Student: The target is a nuclear transport factor 2 family protein from Pseudomonadota: MADNSGQAAAAAIREVVRDYVEGMVFADEKRLRRAFHPDCKVIGHYQGDLEWLGFEDFVAAVLAGGAAEEGSQATWEIQALDVTGDSAAVKVLDDYLDMRFTDYLSLLRTDAGWVIVNKLYYLHS

The starting antibody Fv, numbered sequentially along each chain, is: VH: QVQLVQSGAEVKKPGASVKVSCKASGYTFTNYLIHWVRQAPGQGLEWMGYINIANGYTKYNEKFKGKATMTSDTSASTAYMELSSLRSDDTAVYYCARGPANYVPTPEYWGQGTTVTVSS VL: DIVMTQSPSTLSASVGDRVTITCKASQSIYGFLAWYQQKPGKAPKLLISDADDLESGVPSRFSGSGSGTEFTLTISSLQPDDFATYFCQQTLIAPATFGQGTKLEIK

The predicted pose of the binder on its target:
Amino acid sequence: MADNSGQAAAAAIREVVRDYVEGMVFADEKRLRRAFHPDCKVIGHYQGDLEWLGFEDFVAAVLAGGAAEEGSQATWEIQALDVTGDSAAVKVLDDYLDMRFTDYLSLLRTDAGWVIVNKLYYLHS
Amino acid sequence: QVQLVQSGAEVKKPGASVKVSCKASGYTFTNYLIHWVRQAPGQGLEWMGYINIANGYTKYNEKFKGKATMTSDTSASTAYMELSSLRSDDTAVYYCARGPANYVPTPEYWGQGTTVTVSS
Amino acid sequence: DIVMTQSPSTLSASVGDRVTITCKASQSIYGFLAWYQQKPGKAPKLLISDADDLESGVPSRFSGSGSGTEFTLTISSLQPDDFATYFCQQTLIAPATFGQGTKLEIK
Repeated sequence: MADNSGQAAAAAIREVVRDYVEGMVFADEKRLRRAFHPDCKVIGHYQGDLEWLGFEDFVAAVLAGGAAEEGSQATWEIQALDVTGDSAAVKVLDDYLDMRFTDYLSLLRTDAGWVIVNKLYYLHS
Repeated sequence: QVQLVQSGAEVKKPGASVKVSCKASGYTFTNYLIHWVRQAPGQGLEWMGYINIANGYTKYNEKFKGKATMTSDTSASTAYMELSSLRSDDTAVYYCARGPANYVPTPEYWGQGTTVTVSS
Repeated sequence: DIVMTQSPSTLSASVGDRVTITCKASQSIYGFLAWYQQKPGKAPKLLISDADDLESGVPSRFSGSGSGTEFTLTISSLQPDDFATYFCQQTLIAPATFGQGTKLEIK
């Protein structure tokens, strides 16, 4: 089934995911604020402990972790993408600070564009 | 300029193993993925998997799990693929190819291919 | 796995012809499709990424179109250098499966 509106949405979502992952890896606050809704939650188990962060706490944690070396590339791969109207779900495998995560991202199209409204992650061992 | 140079052709008997090498030059080896793709005689292309050079992570097409093992040596800028327990239907040309480490894993620069022939 | 099906399997054409090759995916891949050209004894060469983005150095007579499940590679005016086998590949998710190929032969 062809879906031209879904093709444009999928392309935009890919760029949101890039802003998220590269913003996180390189500690780029501007890119993170572009990728996420300000009310987004970041949820998962981090080293055995439940994490349930608001977006501002997530940004602070990223900035405190520091940026990867300039000139390196962030590693990430979309493993599933499903777009329905103005809602989407994305499964992303990404690397951050020598850790590997699977992210389940919920996205919503707003007047300002597509943004992440929830990040649920699994930290791989 | 980006270049991937593969090891030479191999003739093997069933049951043996083979290790194909792929030496990279002209770019920062650790910034990219190396894909492996096979092409049996007269057949199409089959994606076998990739290795992320930066961290050693591998992703295999399920069809080749247990058959292929992908590794790398970053000090030598070389990726390897080992095929075990060879059978005659493993006869093919095996290509390595560089792809970006991000979202779109599209192999863009390809090695010349290594012919592996398995015959009794 | 996402199955990619090409048609036709073989296409005979003359220099100057406009030719089209079709690739169908078993589920939506949105616009995440690549096209490759392969000549006998050579590695594949990437022509198009993301369905319609022509790679640097590829002649403008090549174009790609389509979205969702159906995609087309078009050569607007066939040249002698274009007789080859063409493969599509979905680039949405692993395994990044290829179509079975279309052999383009001189008539």

Tutor: Every structure and binding effect here is computed, not measured.

Student: If we swap in light F32E, does the binder hold the target any differently?

Tutor: Yes, its predicted hold weakens. Light Phe32, in CDR-L1, rests against target Ala10, Arg14 and Leu81. Glutamate keeps Ala10 and forms a salt bridge with Arg14, but loses Leu81. The charge pair apparently cannot replace the ring's broad surface.

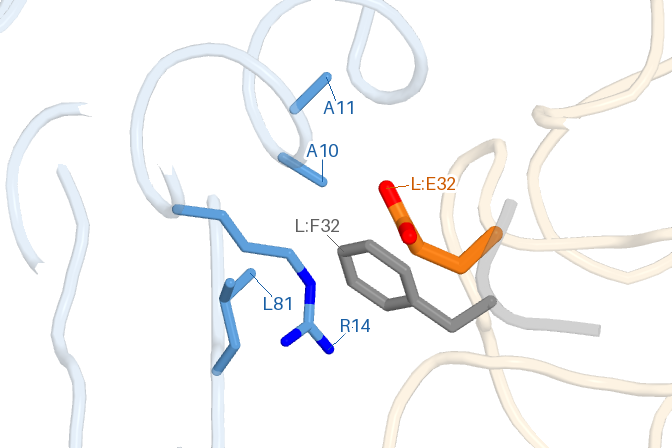
Light F32E beside target Ala10, Arg14 and Leu81, with the old side chain gray, the new one orange and target residues blue. The close-ups each come from a single predicted structure, whose polar contacts are dashed; the discussion ignores those that don't recur across predictions.

Student: How would you rate light Y30H?

Tutor: Very harmful, the prediction says. Light Tyr30, also in CDR-L1, lies against target Gly6, Ala10, Leu81 and Val83, hydrogen bonding to the backbone of the last two. The histidine variant has no reliable pose, so its contacts are unknown.

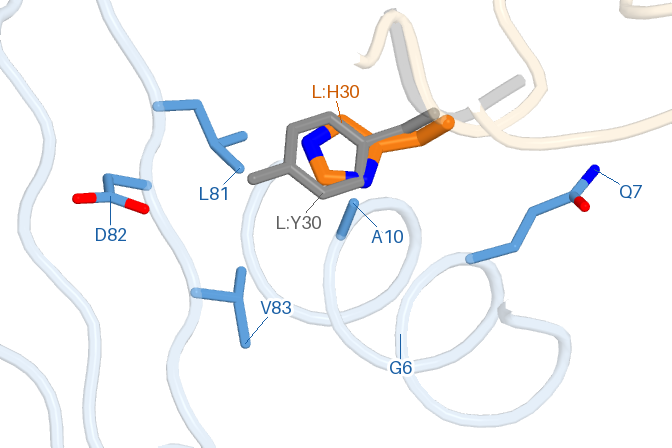
Light Y30H beside target Gly6, Ala10, Leu81 and Val83.

Student: My colleague thinks light Y30R binds more poorly than the working design. Is that true?

Tutor: Yes, predicted binding is far poorer, again without a dependable pose. A flexible, charged arginine probably suits this largely nonpolar patch less than tyrosine does.

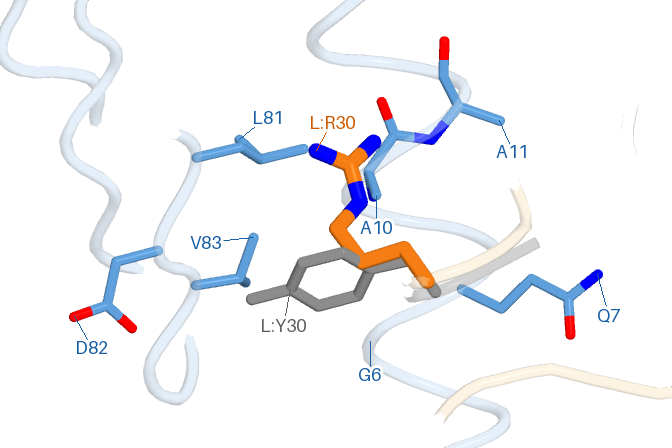
Light Y30R laid onto the earlier design's pose, near target Ala10, Leu81 and Val83.

Student: Assume light A94Y is introduced. Is binding predicted to drop?

Tutor: No, it's predicted to rise. Light Ala94, in CDR-L3, hardly reaches target Glu77, whereas tyrosine settles against it. The added surface plausibly explains the gain, although heavy Asn31 loses contact with target Gln73. This becomes the working design.

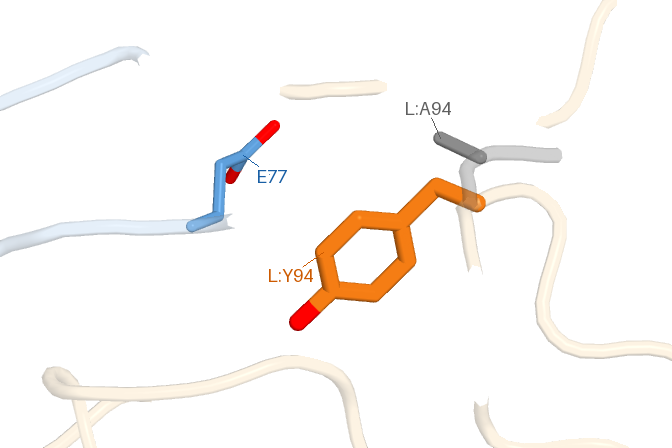
Light A94Y beside target Glu77.

Student: Is light F32L a neutral mutation?

Tutor: No, it's predicted to be detrimental. Leucine retains target Ala10 but loses Arg14 and Leu81, suggesting that hydrophobicity alone is insufficient. Elsewhere, a backbone-to-backbone hydrogen bond to target Trp76 appears, but hydrogen bonds to target Thr75 and Gln7 disappear.

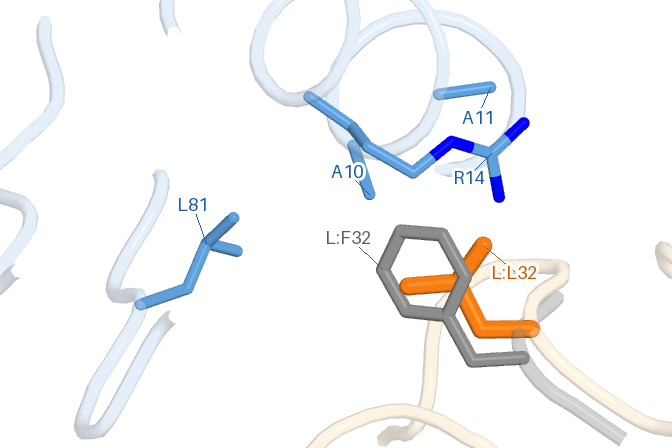
Light F32L beside target Ala10, Arg14 and Leu81.

Student: True or false: with heavy G99S, A101G and Y103R together, the binder no longer binds as well as the working design.

Tutor: True, it's predicted to bind far less well. In CDR-H3, heavy Gly99 has no steady target contact, but heavy Ala101 and Tyr103 pair their backbones with target Trp76. The tyrosine also leans on target Arg14 and Trp76. The variant cannot be placed reliably. Losing the ring or loosening the loop could matter, but no single mutation can be blamed.

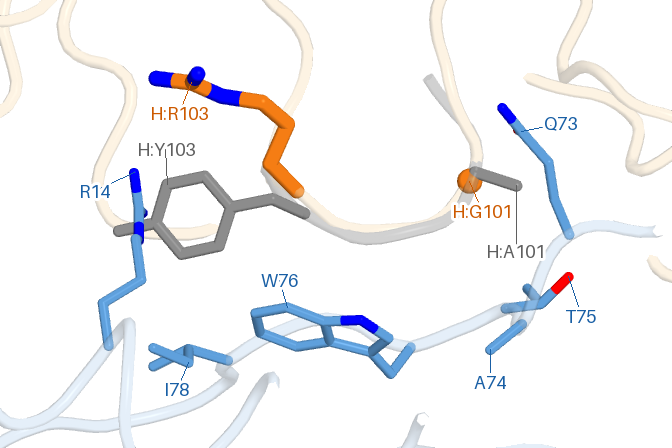
Heavy A101G and Y103R near target Arg14, Thr75 and Trp76.

Student: Does swapping in light F32V change the hold?

Tutor: Yes, the modelled hold is much weaker, with no trustworthy pose. Short, branched valine probably cannot span target Ala10, Arg14 and Leu81 as phenylalanine does.

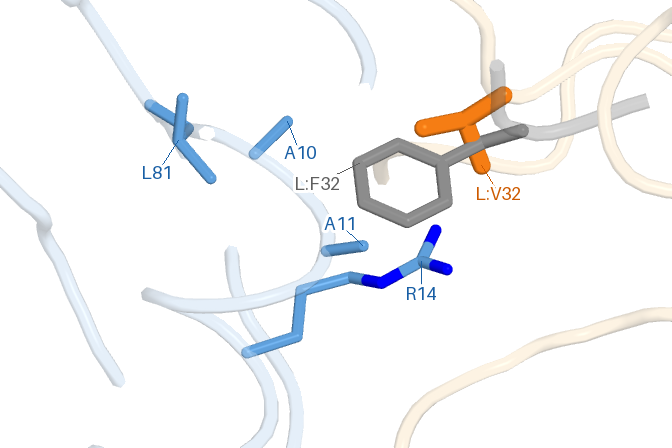
Light F32V beside target Ala10, Arg14 and Leu81.

Student: Rate light F32M for binding.

Tutor: Very harmful, as computed. Methionine reaches target Ala10 and Arg14 but misses Leu81, and hydrogen bonds to target Trp76 and Gln7 vanish elsewhere. A flexible chain seems a poor substitute for a flat, rigid ring.

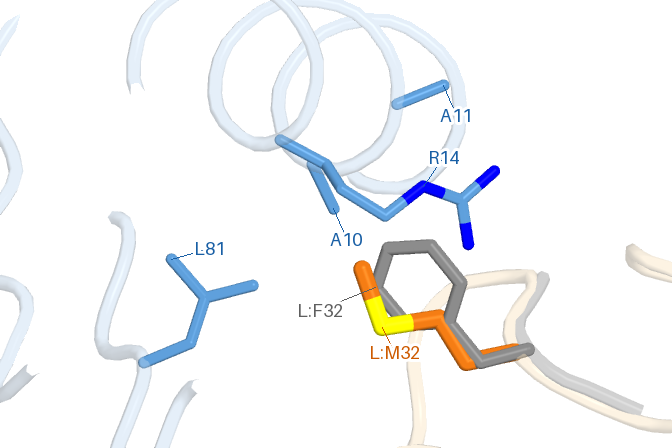
Light F32M beside target Ala10, Arg14 and Leu81.

Student: My colleague expects light Y94K to bind more poorly than the working design. Your opinion?

Tutor: The prediction agrees, by a wide margin. Lysine might seem a natural partner for target Glu77, but no convincing pose emerges. Since tyrosine also beats alanine here, its ring's contact with Glu77 probably matters more than an opposite charge.

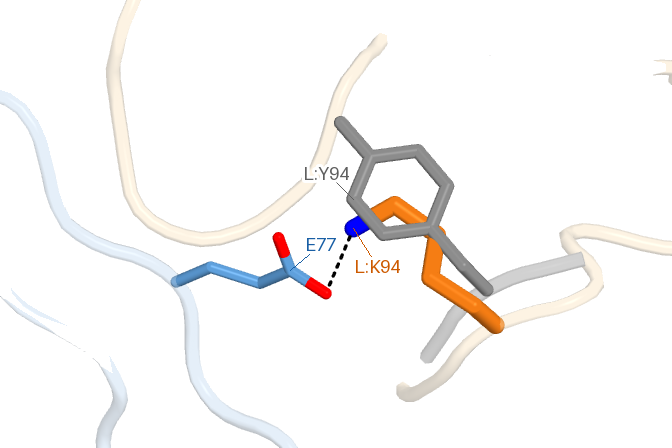
Light Y94K beside target Glu77.

Student: Suppose we introduce heavy Y50F. Is binding predicted to drop?

Tutor: Yes, it's predicted to drop sharply. Heavy Tyr50, in CDR-H2, hydrogen bonds to target Glu77. Phenylalanine lacks only the hydroxyl, which suggests that group matters in this design, though the variant's pose is too uncertain to show how.

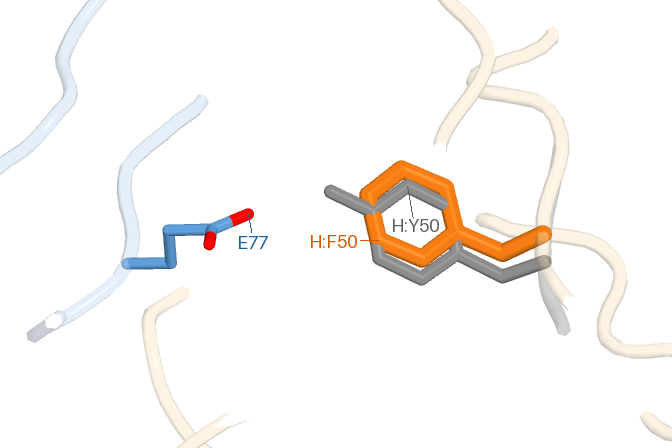
Heavy Y50F beside target Glu77.

Student: Is light Y30H neutral now that light Tyr94 is present?

Tutor: No, it's still predicted to be detrimental. Histidine touches target Ala10 and Leu81 and hydrogen bonds to the Leu81 backbone, but gives up Gly6 and Val83. Light Leu92 also loses target Leu81. The smaller ring apparently covers too little of the patch.

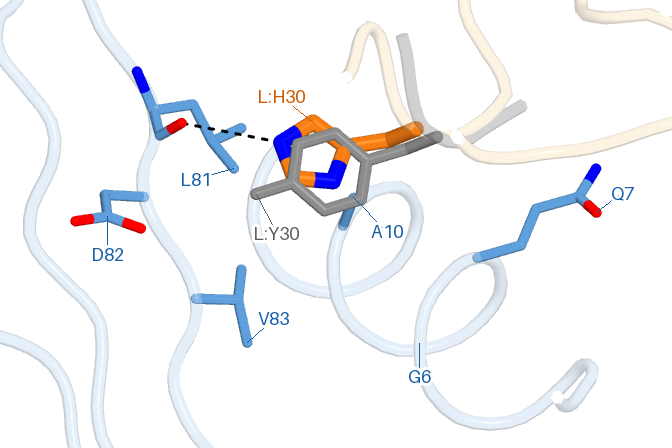
Light Y30H beside target Gly6, Ala10, Leu81 and Val83.

Student: True or false: with heavy N102L, binding falls below the working design's.

Tutor: True, predicted binding falls far below. Heavy Asn102, in CDR-H3, sits against target Trp76 and hydrogen bonds to it through its own backbone. The leucine variant has no reliable pose. A bulky nonpolar side chain may not suit this part of the loop.

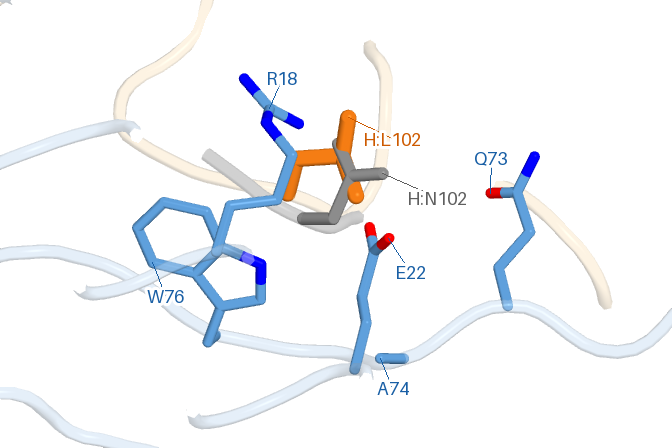
Heavy N102L near target Arg18, Glu22, Ala74 and Trp76.

Student: If we swap in heavy P100N, heavy Y103L and light F32L together, does the hold change?

Tutor: Yes, the predicted hold is far weaker. Heavy position 100 only grazes target Gln73 either way. Heavy Leu103 keeps target Arg14 but loses Trp76, while light Leu32 trades target Arg14 and Leu81 for Ala11. Heavy Ala101 and Asn102 also lose their hydrogen bonds to target Trp76, though the asparagine gains one to target Arg18. Disrupted pairing with Trp76 may compound the cost seen with light F32L alone.

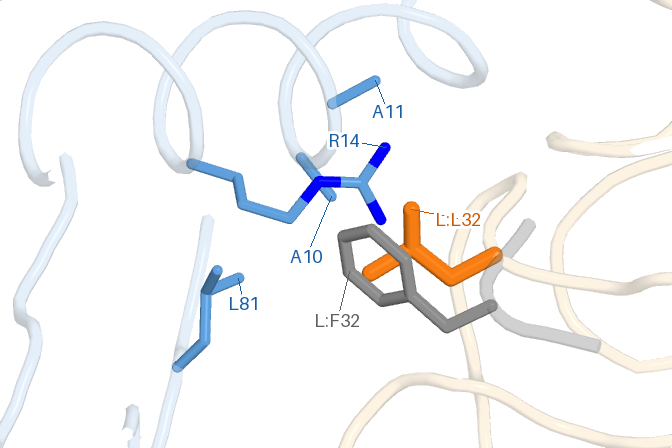
Light F32L beside target Ala10, Ala11, Arg14 and Leu81.

Student: How would you rate heavy Y57R, P100S and N102S together?

Tutor: Beneficial, the prediction says. In CDR-H2, heavy Arg57 keeps the tyrosine's contact with target Arg100, despite their like charges, and adds a salt bridge to target Asp95, which loses its hydrogen bond with heavy Asn55. Heavy Ser100 has no steady contact, but heavy Ala101 now touches target Gln73. Heavy Ser102 stays against target Trp76, while its hydrogen bond goes to the target Ala74 backbone instead. No mutation can be credited alone, and all three enter the working design.

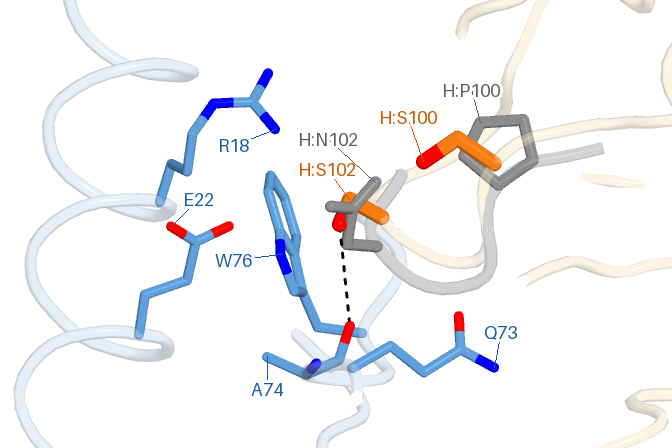
Heavy N102S and P100S near target Gln73, Ala74 and Trp76.

Student: My colleague thinks heavy V104D binds more poorly than the working design. Is that so?

Tutor: No, it's predicted to bind more strongly, and it is kept. Heavy Val104, in CDR-H3, only brushes target Glu77 and Ile78, and aspartate only brushes target Arg14. Attraction to that arginine may help, but such faint contacts don't explain the gain. Elsewhere, heavy Asn55 and Ser102 gain hydrogen bonds to target Thr75 and Trp76 respectively, and heavy Lys59 settles against target Glu77. Heavy Tyr50 loses its bond to Glu77, and contacts with target Gly71 and Gln73 also go.

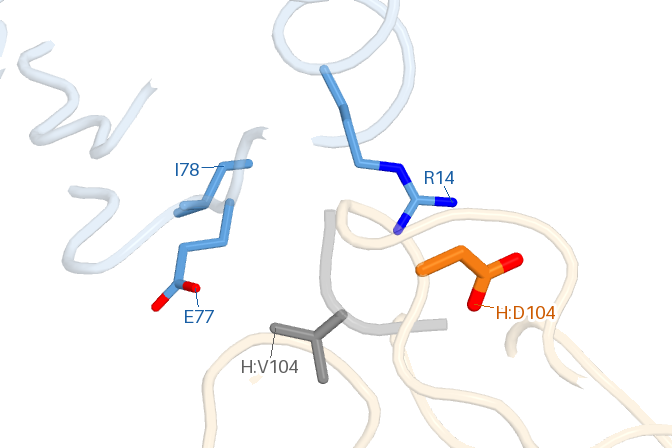
Heavy V104D near target Arg14, Glu77 and Ile78.

Student: Which design is best overall?

Tutor: The one carrying light A94Y and heavy Y57R, P100S, N102S and V104D. It is predicted to bind far better than the start, with a confidently modelled interface: VH: QVQLVQSGAEVKKPGASVKVSCKASGYTFTNYLIHWVRQAPGQGLEWMGYINIANGRTKYNEKFKGKATMTSDTSASTAYMELSSLRSDDTAVYYCARGSASYDPTPEYWGQGTTVTVSS VL: DIVMTQSPSTLSASVGDRVTITCKASQSIYGFLAWYQQKPGKAPKLLISDADDLESGVPSRFSGSGSGTEFTLTISSLQPDDFATYFCQQTLIYPATFGQGTKLEIK

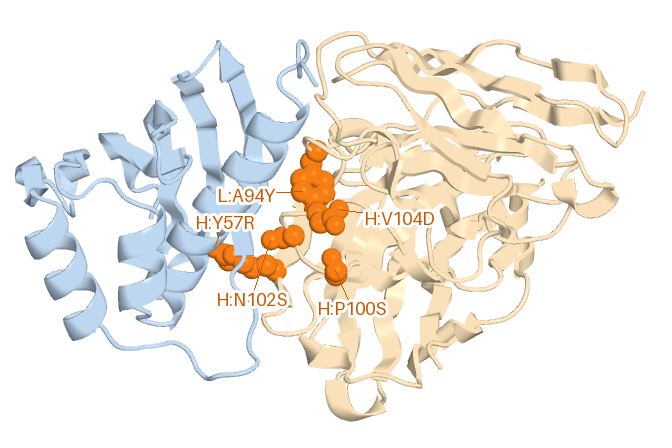
The whole final complex, with the target pale blue, the binder pale orange and side chains that differ from the start as orange spheres.

Student: What does this target want from a binder?

Tutor: The predictions favor aromatic rings on the light chain: Tyr30 across target Gly6, Ala10, Leu81 and Val83, Phe32 against target Ala10 and Arg14, and Tyr94 against target Glu77.

On the heavy chain, they favor backbone pairing with target Trp76, with Tyr103 resting on target Arg14, Arg18 and Trp76. Aspartate is preferred at heavy 104, and probably a small polar residue at 102. Heavy Arg57 and Lys59 supply salt bridges to target Asp95 and Glu77, though neither is tested alone. Tyrosine is the safer choice at heavy 50, even though the final design lacks its hydrogen bond.

They argue against leucine at heavy 102, and against trading the interface rings for smaller, flexible or charged side chains, even where an opposite charge lies nearby.